Researcher: The antibody Fv covers a patch of helices and adjoining loops, with both aromatic and polar side chains, on a DUF4248 domain-containing protein from Aquimarina.

The target sequence is: MSGTIGKTNKRYKAVSKTVLHQAYQCSPYTFRQWIKKINRKLGSYSGGLYTPKQVKIIIDHLGEPPLLEDVIYQSKY

The starting antibody is: VH: QVQLVQSGAEVKKPGSSVKVSCKASGDISSNFTISWVRQAPGQGLEWMGGIIPLYDVTNYAPKFQDTVTITADKSTNTVYMEMRSLRSEDTAVYYCASTDHSTYLDFAFDPWGQGTLVTVSS VL: QSALTQPASVSGSPGQSITISCTGTSSNIGGFDLVSWYQQHPGKAPKLMIFDVSKRPSGVSNRFSGSKSGNTASLTISGLQVEDEADYYCSSFEPKIRRWVFGGGTKLTVL

Folding the sequences together gives this model.
Amino acid sequence: MSGTIGKTNKRYKAVSKTVLHQAYQCSPYTFRQWIKKINRKLGSYSGGLYTPKQVKIIIDHLGEPPLLEDVIYQSKY
Amino acid sequence: QVQLVQSGAEVKKPGSSVKVSCKASGDISSNFTISWVRQAPGQGLEWMGGIIPLYDVTNYAPKFQDTVTITADKSTNTVYMEMRSLRSEDTAVYYCASTDHSTYLDFAFDPWGQGTLVTVSS
Amino acid sequence: QSALTQPASVSGSPGQSITISCTGTSSNIGGFDLVSWYQQHPGKAPKLMIFDVSKRPSGVSNRFSGSKSGNTASLTISGLQVEDEADYYCSSFEPKIRRWVFGGGTKLTVL
């Protein structure tokens, strides 16, 4: 508890593939190659969005994107 | 299509600083990473760090985290690498290299700058 | 202390084929198809020869090919020519930490 708010509790957005690869600063082609090994875990991409659960699976695999603010909810303030 | 032109050779004393520039012919406020890679005489390539100029997002190899600062000036399409507390072991050719994240070449270094020799002599 | 392991040197005769290996980990070469190979002649900047494991940029001879198996990538140069004599570096990107790593380099001698 050394002067930081406890562990970060991030709520992931439902976001499109385009939002995700832009947040990672990579091409759509590269992004597809990066997630290939976890496609089974991800399940289907439907409705033009990844769900928050799928976004978490991607981030657990790839690490946090450089533009993290594009894929998380800002809490109030 | 982008070309990278670096500043000229530098001779420095131990303990001083150096700031090397890398000017791009294209707009670096696009989806590019500019990285710095050094090569000591007779040695291999070593990635030091990079910047995404559009967002001012930097990332450094742990070895350089405390001594290197990478900055971008989007108005002049120029990236800078400053290394502090120079030692004789820092004598090397310093390259800048780009990655265009709008293409499928987006995690390869193409092009490279011509390199800048920094000599640190005591 | 390179993150990727390459042999220090290889040699071949004109017209032969040679292969240069590059061994990493599951965090880079094994887990992702983000391997590049660079050729460097003395006094010159590196030149991209192979990207995405096996793809050639425009203007690179089809004598250069790349592959990987497990954690090991390979650069193969067929029909060796004297001008192929250079240093060769592999590189990989590690997405989770957003860092590039290089091999220690391989000196190719054409005898």
């Amino acid at each position: 508890m050394s002067g930081t708010i406890g562990k970060t509790n991030k709520r992931y957005k439902a976001v499109s593939k385009t939002v995700l690869h832009q947040a990672y600063q990579c091409s759509p082609y590269t992004f597809r190659q990066w997630i290939k090994k976890i496609n089974r875990k991800l399940g289907s991409y439907s409705g033009g969005l990844y769900t928050p659960k799928q976004v978490k699976i991607i981030i657990d695999h790839l690490g946090e994107p450089p533009l993290l603010e594009d894929v998380i909810y800002q809490s109030k303030y | 299509q982008v070309q990278l032109v670096q500043s000229g050779a530098e001779v420095k004393k131990p303990g001083s600083s150096v700031k090397v520039s890398c000017k791009a012919s294209g707009d670096i406020s696009s989806n590019f990473t500019i990285s710095w890679v050094r090569q000591a005489p007779g040695q291999g390539l070593e990635w030091m760090g990079g910047i995404i100029p559009l967002y001012d997002v930097t990332n450094y190899a742990p070895k350089f985290q405390d001594t290197v600062t990478i900055t971008a000036d989007k108005s002049t399409n120029t990236v800078y690498m400053e290394m502090r507390s120079l030692r004789s072991e820092d004598t090397a050719v310093y390259y800048c290299a780009s990655t265009d994240h709008s293409t499928y070449l987006d995690f390869a270094f193409d092009p490279w700058g011509q390199g800048t020799l920094v000599t640190v002599s005591s | 202390q390179s993150a990727l392991t390459q042999p220090a040197s290889v040699s071949g005769s004109p017209g032969q084929s040679i292969t240069i290996s590059c061994t990493g980990t599951s965090s880079n070469i094994g887990g992702f198809d983000l391997v590049s190979w660079y050729q460097q002649h003395p006094g010159k900047a590196p030149k991209l020869m192979i990207f995405d494991v096996s793809k050639r940029p425009s203007g690179v001879s089809n004598r250069f090919s790349g592959s990987k198996s497990g954690n090991t990538a390979s650069l193969t140069i067929s029909g060796l020519q004297v001008e192929d004599e250079a240093d060769y570096y592999c590189s990989s990107f590690e997405p989770k930490i957003r860092r590039w790593v290089f091999g220690g380099g391989t000196k190719l001698t054409v005898l």

Numbering is sequential along each chain. H: and L: mark the heavy and light chains, and unprefixed residues are the target's. How should I read the outcomes?

Modeller: The structures and the effects on binding are computed estimates, none tested by experiment. Each candidate is compared with the template, the best design so far.

Researcher: What does H:p.Tyr104Phe/H:p.Phe107Tyr do? In CDR-H3, H:Tyr104 rests on Tyr29, and H:Phe107 on Cys26, Thr30 and Trp34.

Modeller: It is expected to make little difference, so the template stays. H:Tyr107 hydrogen-bonds to the backbone of Tyr24 and Gln25 but leaves Thr30, while H:Phe104 only grazes Tyr29. Gains and losses may cancel.

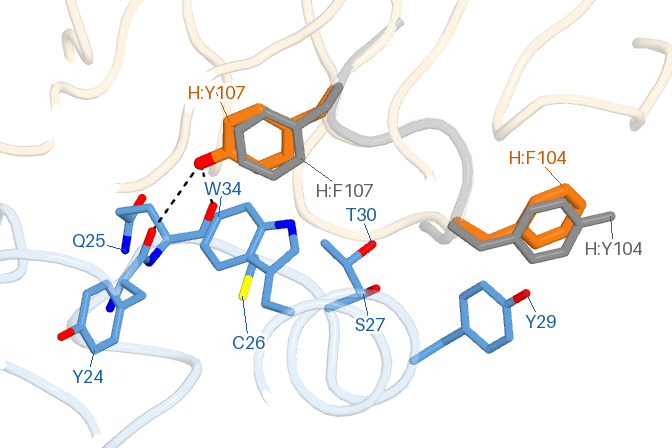
H:p.Tyr104Phe/H:p.Phe107Tyr beside Tyr24, Gln25, Tyr29 and Trp34, with old side chains gray, new ones orange and target residues blue. In every panel, a dashed line is a polar contact in that particular model; only those that persist from model to model count as bonds in the text.

Researcher: And H:p.Asp106Glu/L:p.Asp33Asn? H:Asp106 hydrogen-bonds to Ser27 and Thr30, while L:Asp33 brushes Gln33.

Modeller: This is expected to help, and becomes the template. H:Glu106 keeps those bonds, L:Asn33 has no steady partner, and a few contacts elsewhere disappear. The contacts don't explain the gain.

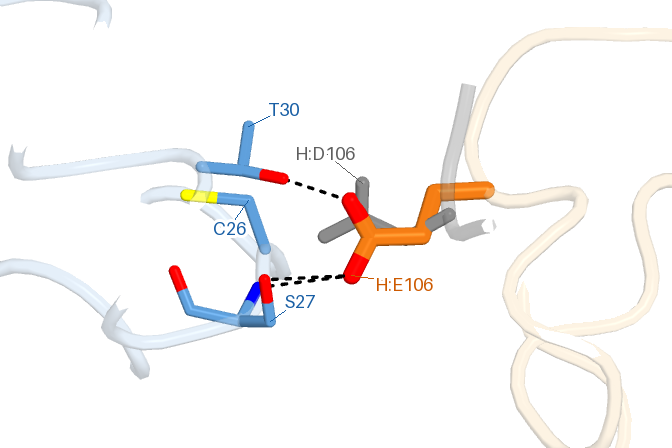
H:p.Asp106Glu with Cys26, Ser27 and Thr30.

Researcher: What about H:p.Leu105Gln/L:p.Gly31Asp? H:Leu105 has no lasting contact, and L:Gly31 in CDR-L1 just reaches Lys37.

Modeller: The candidate is expected to be a stronger binder, and both substitutions carry forward. L:Asp31 forms a salt bridge with Lys37, while H:Gln105 stays clear. Pairing opposite charges is the likely benefit, though it isn't isolated.

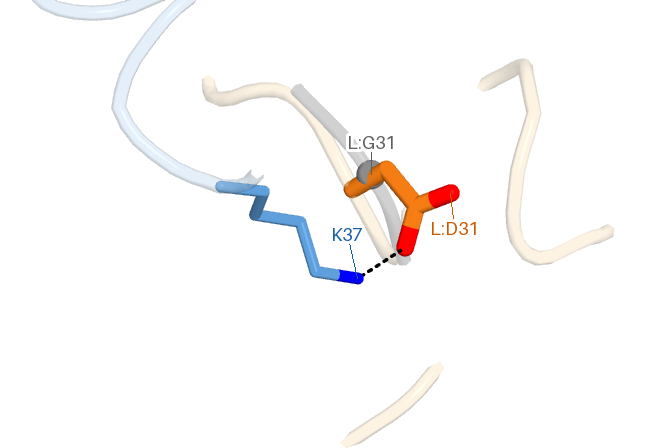
L:p.Gly31Asp beside Lys37.

Researcher: How does H:p.Tyr55Gly/H:p.His101Arg fare? H:Tyr55 in CDR-H2 lies against Leu67, and H:His101 against Gln25 and Cys26.

Modeller: It is expected to hurt badly. H:Arg101 bonds to the Gln25 backbone but loses Cys26. Glycine cannot cover Leu67, and H:Ile52 slips off Pro66, so lost nonpolar packing is a plausible cause.

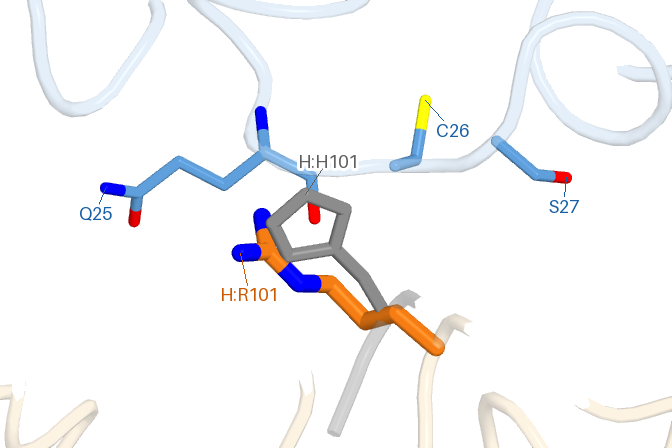
H:p.His101Arg with Gln25, Cys26 and Ser27.

Researcher: Consider H:p.Glu106Asp/L:p.Asp31Ala/L:p.Arg98Tyr. H:Glu106 bonds to Ser27 and Thr30, L:Asp31 pairs with Lys37, and L:Arg98 in CDR-L3 bonds to the Tyr24 backbone and touches Pro66.

Modeller: By the model, this is far less likely to bind, and no reliable pose emerges. Alanine cannot form the salt bridge, and tyrosine lacks arginine's guanidinium group, so two polar anchors may go at once.

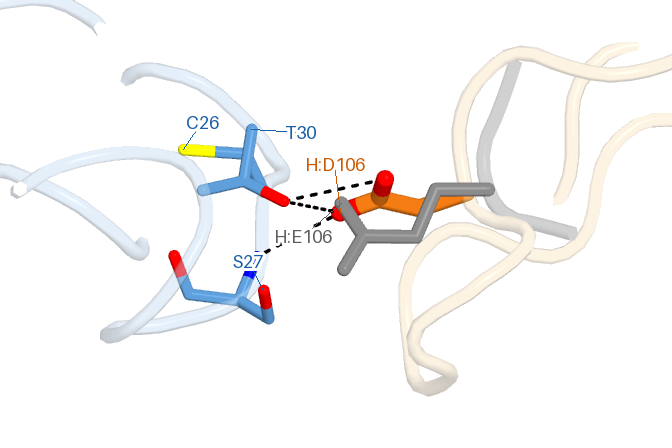
H:p.Glu106Asp near Cys26, Ser27 and Thr30.

Researcher: What of L:p.Phe32Tyr/L:p.Arg98Tyr? L:Phe32 sits against Trp34 and Leu62, and L:Arg98 meets Tyr24 and Pro66.

Modeller: I expect a weaker binder, so the template stands. L:Tyr32 keeps Trp34 but loses Leu62, and L:Tyr98 keeps Pro66 but loses the backbone bond. Either loss could matter.

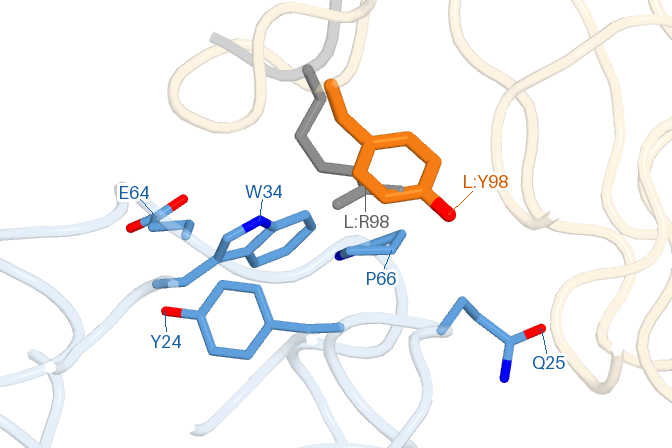
L:p.Arg98Tyr with Tyr24, Gln25 and Pro66.

Researcher: And H:p.His101Asp/L:p.Phe32Ile? The histidine touches Gln25 and Cys26, the phenylalanine Trp34 and Leu62.

Modeller: The pair is expected to hurt greatly, and the model cannot place the antibody with confidence. Two flat rings give way to a charge and a branched side chain, which perhaps fit those surfaces poorly.

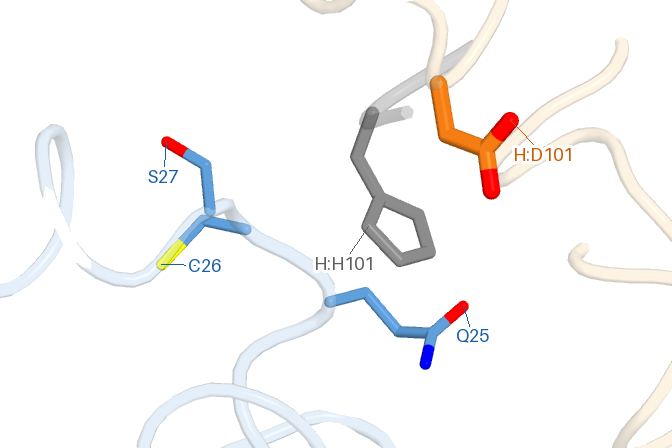
H:p.His101Asp laid onto the template's pose, near Gln25, Cys26 and Ser27.

Researcher: Take H:p.Ile52Met/H:p.Tyr55Phe. These CDR-H2 residues cover Pro66 and Leu67, respectively.

Modeller: That candidate is less likely to bind, by the model. Both new residues keep their partners and add Gln25, but H:His101 loses Gln25 and Cys26. They may displace the histidine.

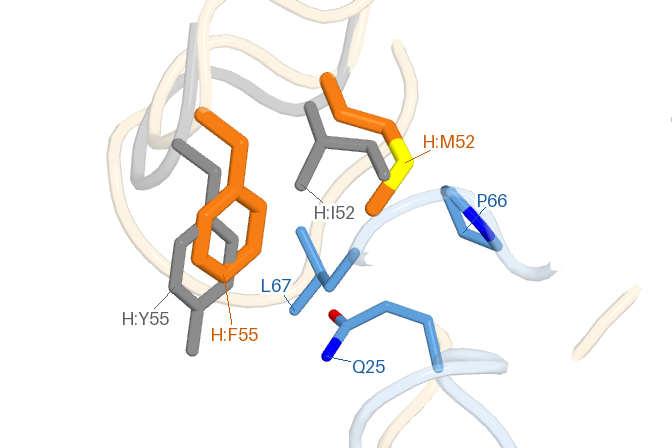
H:p.Ile52Met/H:p.Tyr55Phe with Gln25, Pro66 and Leu67.

Researcher: What happens with H:p.Ile52Glu/H:p.Tyr55Gly/L:p.Phe93Asn? The original residues contact Pro66, Leu67 and Trp34, in that order.

Modeller: A much weaker binder is expected, with no trustworthy pose. Three side chains that cover nonpolar surface become charged, absent or polar, which probably strips away too much packing.

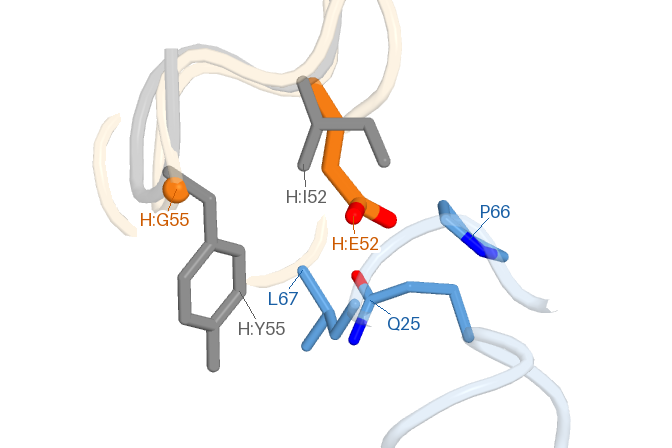
H:p.Ile52Glu/H:p.Tyr55Gly laid onto the template's pose, near Gln25, Pro66 and Leu67.

Researcher: How about H:p.Thr103Ser/L:p.Leu34Gln? H:Thr103 has no steady partner, and L:Leu34 leans on Trp34.

Modeller: These are expected to help, giving a new template. L:Gln34 still packs against Trp34 and now hydrogen-bonds to it, while H:Ser103 stays off the target. An amide can accept a bond from the indole NH, a plausible benefit, though the serine may contribute.

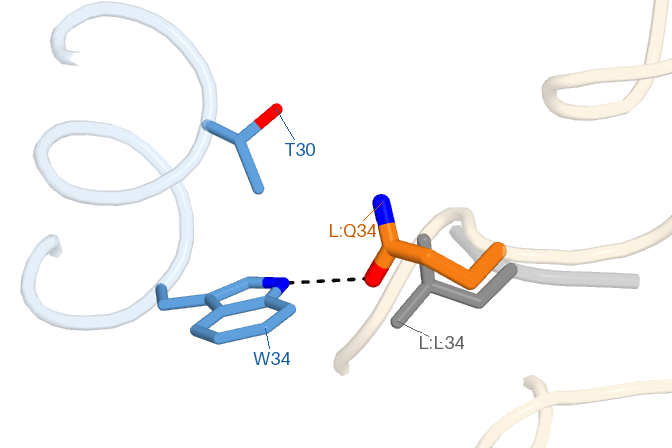
L:p.Leu34Gln beside Thr30 and Trp34.

Researcher: And H:p.Phe32Leu/H:p.Asp56Gly, in CDR-H1 and CDR-H2? Neither original residue steadily touches the target.

Modeller: Predicted binding is about the same, and the template is retained. Neither replacement engages the target either, which fits that result.

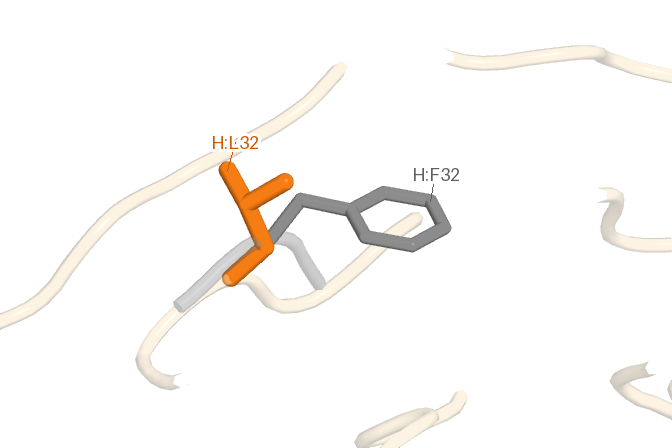
H:p.Phe32Leu, with no target residue close enough to draw.

Researcher: What does H:p.Tyr55Phe/L:p.Arg98Phe give? H:Tyr55 covers Leu67, while L:Arg98 bonds to Tyr24 and touches Pro66.

Modeller: It is expected to hurt. H:Phe55 keeps Leu67, and L:Phe98 rests on Gln25 and Pro66 but cannot bond to the Tyr24 backbone. That missing bond is a suspect, although H:Phe55 also appears in an earlier unfavorable pair.

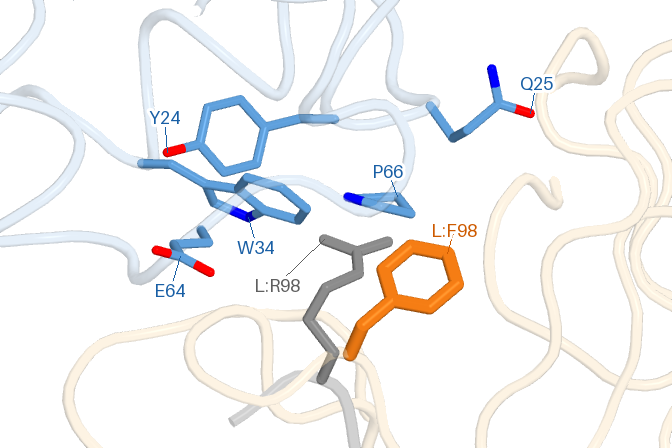
L:p.Arg98Phe with Tyr24, Gln25 and Pro66.

Researcher: Consider H:p.Glu106Asp/H:p.Phe107Trp. The glutamate bonds to Ser27 and Thr30, and the phenylalanine meets Cys26 and Trp34.

Modeller: The model makes this less likely to bind. H:Asp106 keeps the bonds and H:Trp107 adds Thr30, so the contacts offer no clear explanation. The shorter acid or bulkier ring may strain the loop.

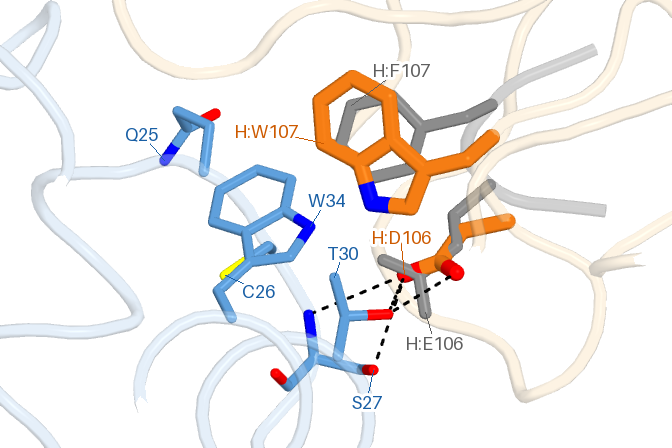
H:p.Glu106Asp/H:p.Phe107Trp with Cys26, Ser27, Thr30 and Trp34.

Researcher: What about H:p.Phe32Leu/H:p.Leu54Ser/L:p.Ile97Pro? None of these positions has a steady target contact.

Modeller: A stronger binder is expected, and all three enter the template. They still make no lasting contact, but L:Pro95 gains Leu62 and L:Lys96 gains Gly63. The new proline may shape CDR-L3 to favor those contacts, though its effect isn't separated from the others.

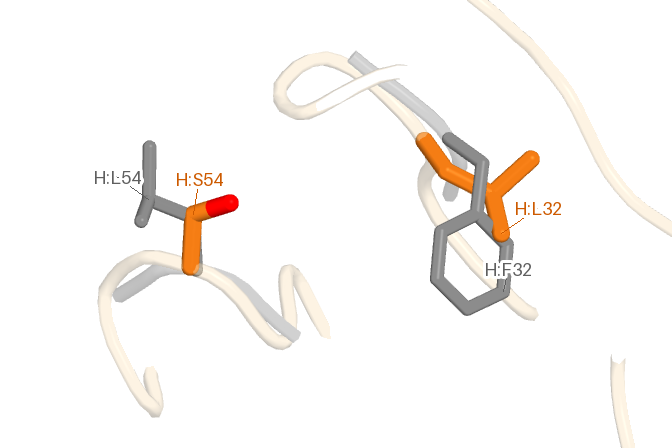
H:p.Phe32Leu/H:p.Leu54Ser, with no target residue within drawing range.

Researcher: And L:p.Lys96Arg/L:p.Arg98Leu? L:Lys96 bonds to the Asp60 backbone and lies along Leu62 and Gly63, while L:Arg98 holds Tyr24 and Pro66.

Modeller: This is expected to hurt severely. L:Arg96 keeps Asp60 and Leu62, trading Gly63 for His61. L:Leu98 touches Tyr24 without bonding and leaves Pro66, and L:Pro95 comes off Trp34. The whole loop probably sits less well.

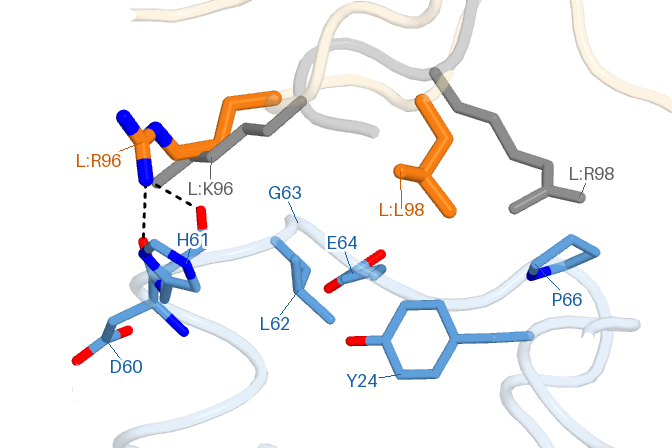
L:p.Lys96Arg/L:p.Arg98Leu with Tyr24, Asp60, His61, Leu62 and Pro66.

Researcher: How does H:p.Phe107Val/L:p.Lys96Arg fare? H:Phe107 spans Cys26 and Trp34, and L:Lys96 meets Asp60, Leu62 and Gly63.

Modeller: It is much less likely to bind, by the model. H:Val107 reaches only Trp34. L:Arg96 bonds to the backbone of Asp60 and His61 but gives up its packing, and L:Pro95 again leaves Trp34. Arginine may disturb this loop, and valine may be too small.

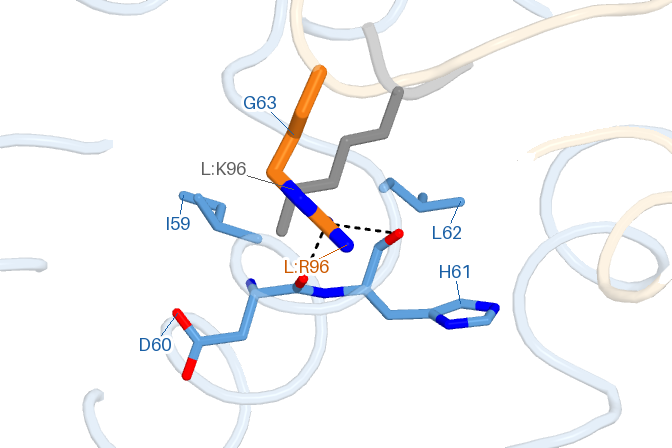
L:p.Lys96Arg with Asp60, His61, Leu62 and Gly63.

Researcher: Which design comes out best?

Modeller: The template completed by H:p.Phe32Leu/H:p.Leu54Ser/L:p.Ile97Pro. It has a confidently modelled interface and is expected to be a far stronger binder than the start.

Its sequences are: VH: QVQLVQSGAEVKKPGSSVKVSCKASGDISSNLTISWVRQAPGQGLEWMGGIIPSYDVTNYAPKFQDTVTITADKSTNTVYMEMRSLRSEDTAVYYCASTDHSSYQEFAFDPWGQGTLVTVSS VL: QSALTQPASVSGSPGQSITISCTGTSSNIGDFNQVSWYQQHPGKAPKLMIFDVSKRPSGVSNRFSGSKSGNTASLTISGLQVEDEADYYCSSFEPKPRRWVFGGGTKLTVL

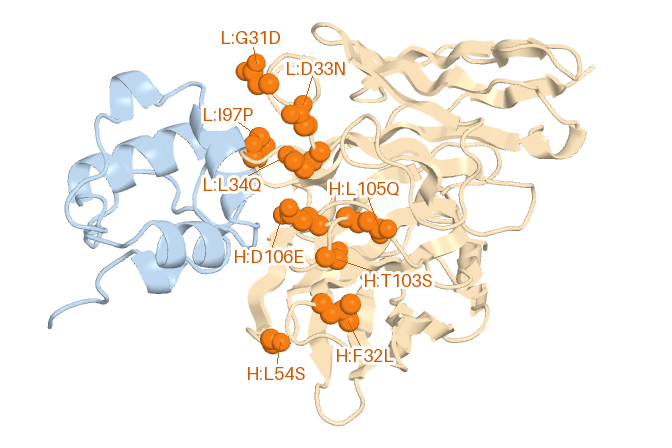
The final complex, with the target pale blue, the binder pale orange and side chains that differ from the start as orange spheres.

Researcher: What does this target want from a binder?

Modeller: The predictions favor nonpolar packing around Trp34, from H:Phe107, L:Phe32, L:Phe93 and L:Pro95, with L:Gln34 adding a hydrogen bond. Pro66 and Leu67 suit the nonpolar cover of H:Ile52 and H:Tyr55, and Gln25 and Cys26 suit H:His101.

Around that, they favor specific polar partners: H:Glu106 for Ser27 and Thr30, L:Asp31 for Lys37, L:Lys96 for the Asp60 backbone and L:Arg98 for the Tyr24 backbone. Positions that never touch the target, such as L:Pro97, may help indirectly.

They disfavor replacing L:Arg98 with an aromatic or aliphatic residue, swapping L:Lys96 for arginine, shrinking H:Phe107, and stripping the nonpolar side chains from CDR-H2. Because the substitutions come in groups, each preference remains an inference, and extra contacts alone do not ensure better predicted binding.